# Minibinder variants against aminoglycoside N(6')-acetyltransferase type 1

The target is bacterial aminoglycoside N(6')-acetyltransferase type 1.

Target sequence: MLRLRPAESNDAPLLRRWDDEPHVLASDPNDEWDWETELGRRVSWREQLIAELDGRPIGFLQIIDPAEEESHYWGEVGTGLRAIDIWIGPADALGHGYGTTMMKFAIARCFDVPSVSAVLLDPLESNVRALRFYERLGFECRGPRRFGEDDCLVYELTRSKWRSLAGSARDVQSDAR

Starting binder sequence: SLEDYSPKAQAYWRMVYEILLQKFRNAVARNGGLGVDELWREHEERVARVWEKIKRIMALQGDSYQ

All structures and outcomes here are computed predictions, and none has been measured in an experiment.

## 1. K23R

Lys23, in binder helix 1, rests against target Leu25 and Pro29 and hydrogen-bonds to the backbone of loop residues Asp28 and Asp31. Does K23R improve complementarity at the interface?

Result: No, predicted binding worsens. Arg23 adds a hydrogen bond to the backbone of target Pro29 but loses contact with Leu25. In this setting, the extra bond may not repay the cost of fitting a broader side chain. The starting design remains the running best.

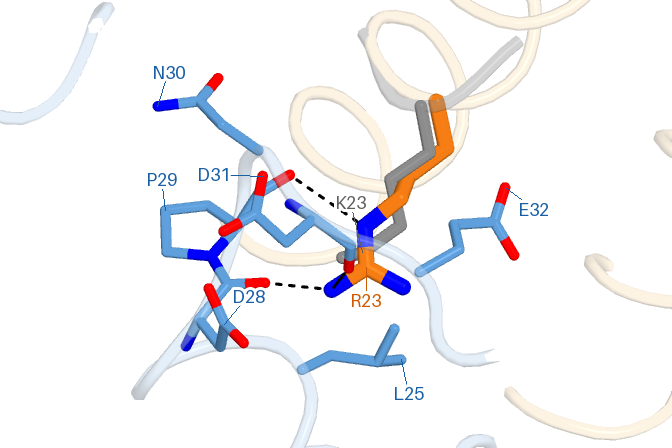
K23R beside target Leu25 and Asp28 to Glu32, with the old side chain gray, the new one orange and target residues blue. Only one of the repeated predictions is pictured each time, with dashes for its possible hydrogen bonds; a bond that most other predictions lack is treated as absent in the text.

## 2. V50K

Val50, in binder helix 2, sits against target Asp20 and Leu25. Relative to the running best, is the V50K variant a tighter or a looser binder?

Result: Far looser, by prediction. The binder has no reliable placement on the target, so its new contacts are unknown. A long, charged lysine probably fits poorly where a compact nonpolar group meets Leu25. Val50 stays.

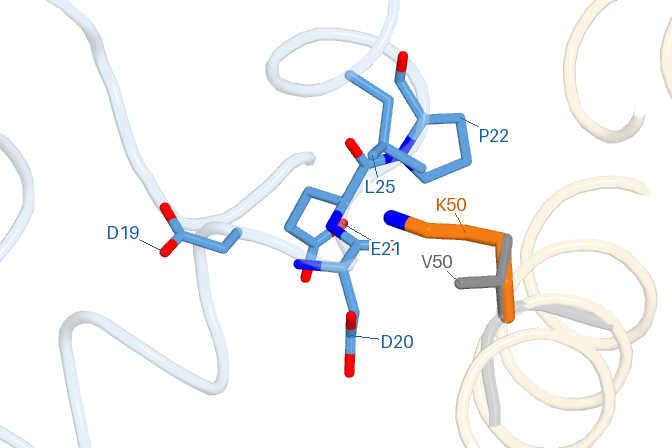
V50K overlaid on the earlier design's pose, near target Asp20, Pro22 and Leu25.

## 3. V50R

Arginine now replaces the same binder valine, which touches target Asp20 and Leu25. How does V50R alter the way the binder recognises the target?

Result: Predicted recognition worsens greatly, and no dependable binding arrangement emerges. Together with V50K, this suggests that nearby acidic residues cannot compensate for a long, positive side chain in a close packing site. The change is dropped.

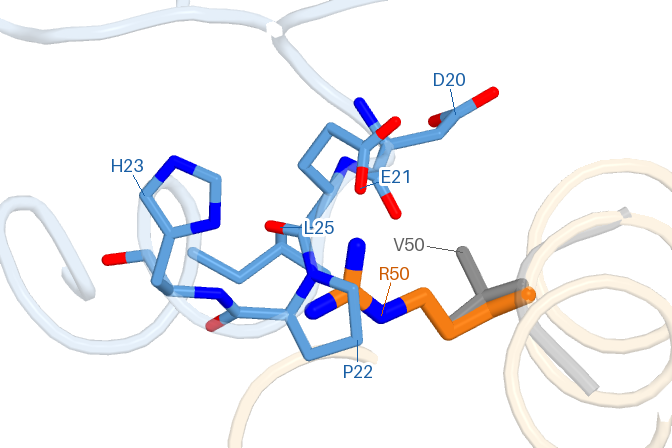
V50R superimposed on the earlier design's pose, near target Asp20, Glu21 and Leu25.

## 4. R46L

Arg46, in binder helix 2, forms salt bridges with target Asp20 and Glu32 and a hydrogen bond to the Asp19 backbone. Does R46L improve complementarity with the target?

Result: No, computed binding is much worse, and the binder's position becomes uncertain. Leucine has neither a charge nor a side-chain hydrogen-bond donor, so the change probably removes an anchor to this acidic patch. Arg46 is kept.

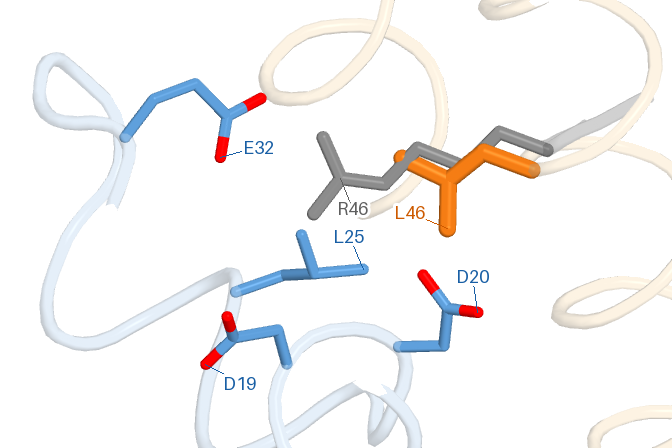
R46L placed on the earlier design's pose, with target Asp19, Asp20, Leu25 and Glu32.

## 5. K23Y

Binder Lys23 lies against target Leu25 and Pro29 while bonding to the backbone of Asp28 and Asp31. Is the K23Y variant a tighter or a looser binder than the running best?

Result: It is predicted to be much looser, with no trustworthy pose to inspect. A rigid, neutral ring is probably a poor substitute for a flexible, positive side chain that can reach the loop's backbone oxygens. Lys23 stays.

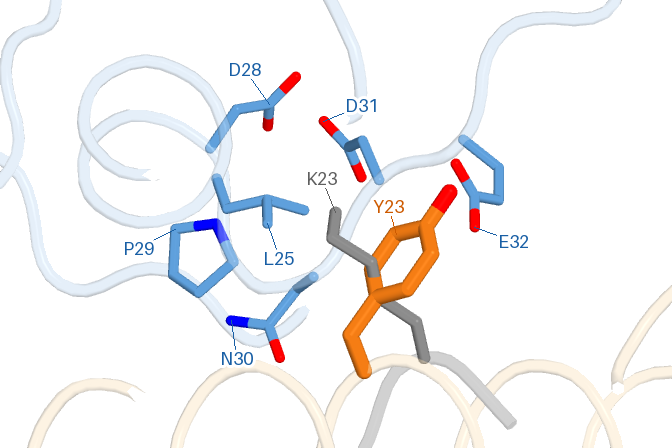
K23Y overlaid on the earlier design's pose, beside target Leu25 and Asp28 to Glu32.

## 6. Y12F

Tyr12, in binder helix 1, leans on target Pro22. How does Y12F alter recognition of the target?

Result: Predicted recognition is essentially unchanged. Phe12 also meets Pro22, suggesting that the ring supplies the contact and the hydroxyl adds little. The running best keeps Tyr12.

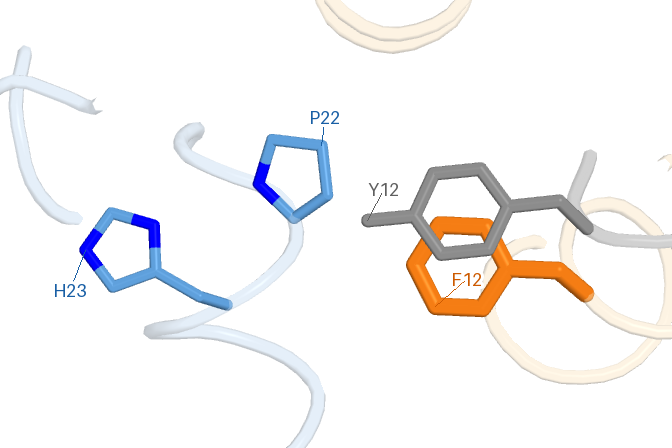
Y12F next to target Pro22 and His23.

## 7. K53N

Lys53, in binder helix 2, contacts target Asp20 and Glu21 and forms a salt bridge with the latter. Does K53N improve complementarity at the interface?

Result: Yes, predicted binding improves. Asn53 gives up the salt bridge and hydrogen-bonds to the backbone of target Asp20. A short amide meeting a fixed backbone group may be worth more here than a charge pair made by a flexible lysine. This variant becomes the running best.

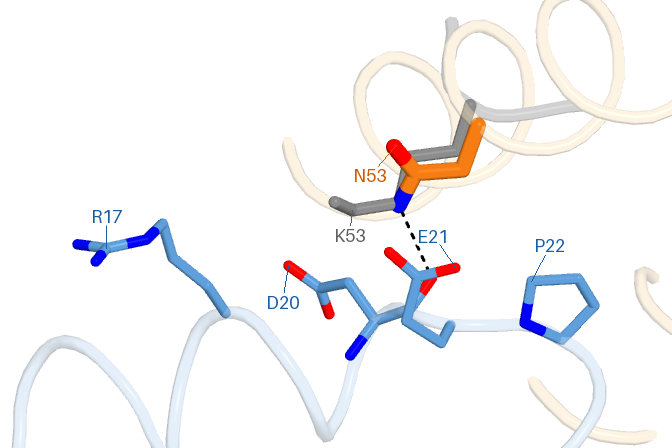
K53N among target Arg17, Asp20, Glu21 and Pro22.

## 8. I19Q

In the running best, Ile19 of binder helix 1 nestles against target Leu25, Ala26 and Pro29. Is the I19Q variant a tighter or a looser binder?

Result: Looser, as modelled. Gln19 only grazes Leu25 and Ala26 and no longer reaches Pro29. Its polar amide probably covers this nonpolar patch less well than branched isoleucine does. Ile19 is retained.

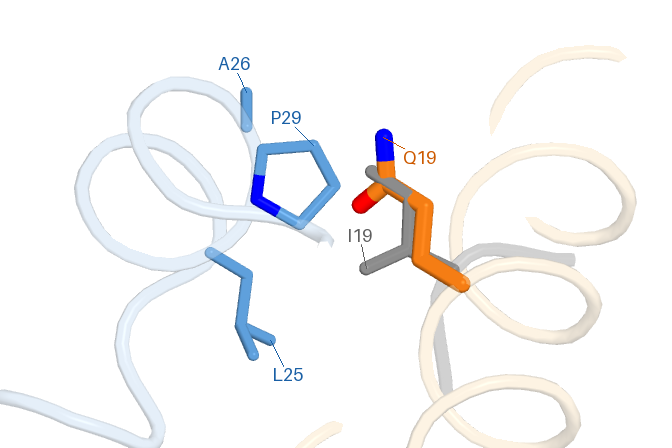
I19Q facing target Leu25, Ala26 and Pro29.

## 9. Y12F, R56N and I57L

Binder Tyr12, in helix 1, touches target Pro22. In binder helix 2, Arg56 has no consistent target partner, while Ile57 meets target Pro22 and Ala91. How do Y12F, R56N and I57L together alter recognition?

Result: Predicted recognition improves, and all three changes enter the running best. Phe12 contacts target Pro22 and Ala26, Asn56 brushes Ala91, and Leu57 keeps only Pro22. Elsewhere, binder Met15, Asn53 and Leu60 gain packing against target Ala26, Glu21 and Ala91, respectively. Binder Ile19 loses target Ala26, and binder Lys23 loses its Pro29 packing and its bond to the Asp28 backbone.

The gain may come from a general resettling of the helices. Y12F alone makes little difference in the starting design, and the other changes are not tested separately, so none can take the credit.

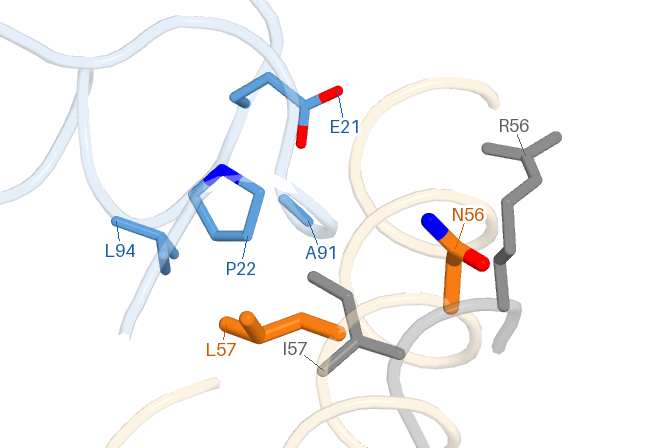
I57L and R56N, with target Glu21, Pro22, Ala91 and Leu94.

## 10. K23R

Binder Lys23 now touches target Leu25, packs and forms a salt bridge with Glu32, and hydrogen-bonds to the backbone of Pro29 and Asp31. Does K23R improve complementarity in this setting?

Result: No, predicted binding is about the same. Arg23 adds a bond to the target Asp28 backbone and still touches Glu32, but loses the salt bridge and the Leu25 contact. Target Glu32 also switches from binder Arg46 to binder Arg30. These gains and losses may cancel, and the contrast with variant 1 suggests that the effect depends on the surrounding interface. Lys23 stays.

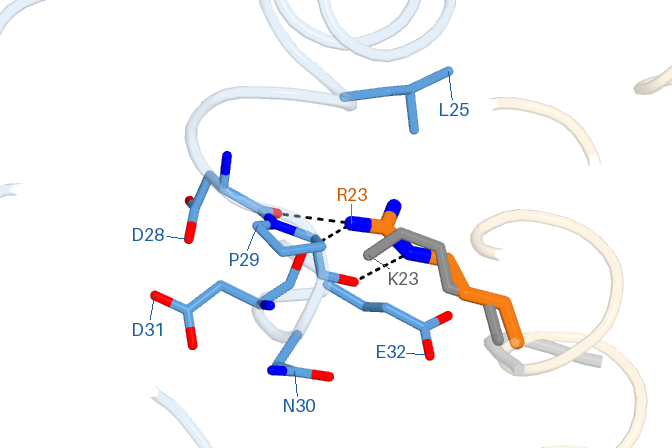
K23R near target Leu25, Asp28, Pro29, Asp31 and Glu32.

## 11. N53H

Binder Asn53 hydrogen-bonds to the backbone of target Asp20 and rests against Glu21. Relative to the running best, is the N53H variant tighter or looser?

Result: Far looser in the prediction. His53 lies against target Asp20, Glu21 and Pro22 but lacks the backbone hydrogen bond, while binder Lys23 regains its bond to target Asp28. Of lysine, asparagine and histidine at position 53, only asparagine bonds to the Asp20 backbone, which may explain its advantage. The bulkier ring may also crowd the site. Asn53 is kept.

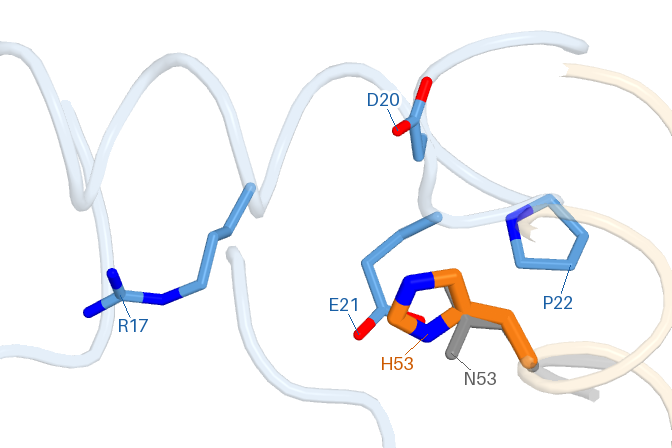
N53H among target Arg17, Asp20, Glu21 and Pro22.

## 12. R30E

Arg30, in binder helix 1, makes only glancing contact with target Glu32. How does the charge reversal R30E alter recognition?

Result: Computed recognition is about the same. Glu30 has no persistent target contact, so this position probably lies far enough toward the edge to tolerate either charge. The running best keeps Arg30.

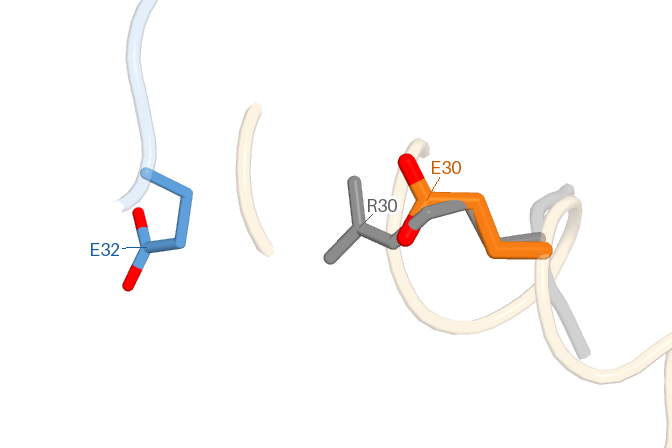
R30E with target Glu32.

## 13. I54F

Ile54, in binder helix 2, sits against target Pro22. Does I54F improve complementarity with the target?

Result: Yes, modelled binding improves. Phe54 itself only skims Pro22, so its own contacts do not explain the gain. However, binder Asn53 now reaches target Pro22, and binder Leu57 reaches target Ala91. The larger ring may help indirectly by repositioning its neighbours. I54F joins the running best.

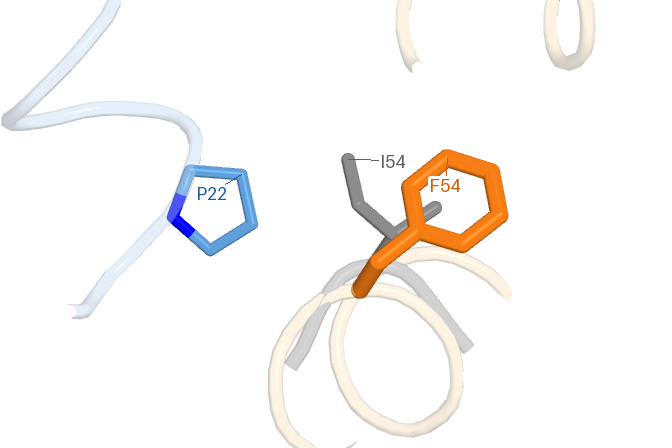
I54F beside target Pro22.

## 14. K23R

With Phe54 in place, binder Lys23 bonds to the backbone of target Pro29 and Asp31 and forms a salt bridge with Glu32. Is the K23R variant tighter or looser than this running best?

Result: Neither; predicted affinity roughly matches. Arg23 adds a bond to the target Asp28 backbone and touches Glu32 without a salt bridge. As in variant 10, binder Arg30 replaces Arg46 as a partner for Glu32, so interactions appear to be exchanged with no net benefit. Lys23 stays.

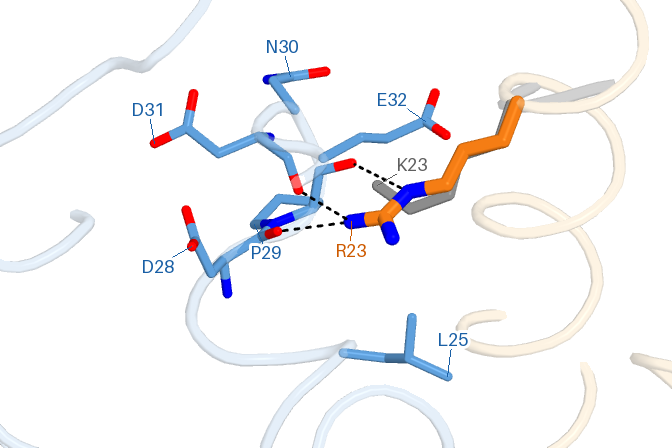
K23R alongside target Leu25 and Asp28 to Glu32.

## 15. W40L

Trp40, in binder helix 2, makes no lasting contact with the target. How does W40L alter recognition?

Result: Predicted recognition is essentially unchanged. Leu40 finds no target partner either, consistent with a position outside the interface. The change is not carried forward.

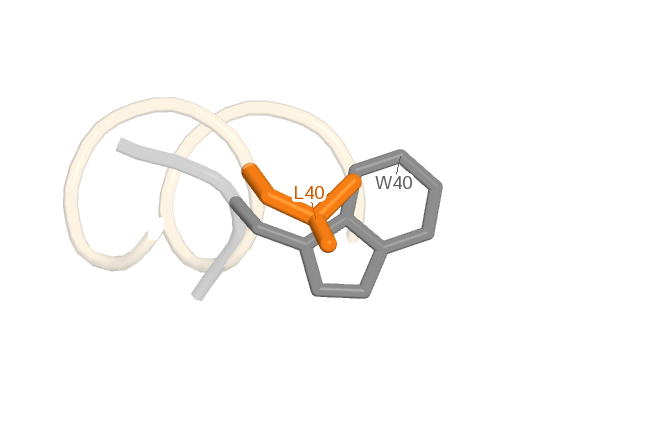
W40L, with no target residue near enough to be drawn.

## The overall best design

Variant 13 is the overall best. It carries Y12F, K53N, I54F, R56N and I57L, has a confidently modelled interface, and is predicted to bind far better than the start.

Final binder sequence: SLEDYSPKAQAFWRMVYEILLQKFRNAVARNGGLGVDELWREHEERVARVWENFKNLMALQGDSYQ

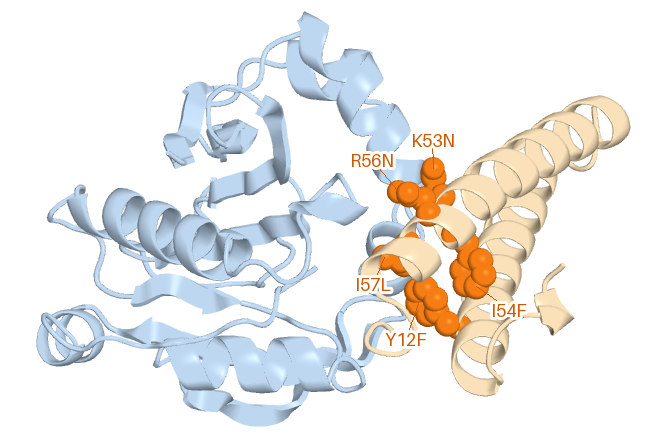
The whole final complex, with the target pale blue, the binder pale orange and side chains that differ from the start as orange spheres.

## What this target wants from a binder

The predictions favor nonpolar cover over target Pro22, Leu25, Ala26 and Pro29, supplied by binder Phe12, Val16, Ile19, Leu20, Val50 and Leu57. Position 12 appears to accept tyrosine or phenylalanine, while position 54 does better with phenylalanine than isoleucine. Binder Leu60, Gln61 and Tyr65 extend the interface toward target Ala91, Asp92, Leu94 and His23, though no variant tests them.

They also favor positive charge facing target Asp20 and Glu32, from binder Lys23, Arg46 and the untested Arg49, along with hydrogen bonds to the target backbone, notably from a small amide at binder position 53. Arginine at position 23 at best matches lysine.

The binder changes to avoid, by these predictions, are long positive side chains at 50, leucine at 46, tyrosine at 23, histidine at 53 and a polar amide at 19. The changes tried at positions 30 and 40 matter little.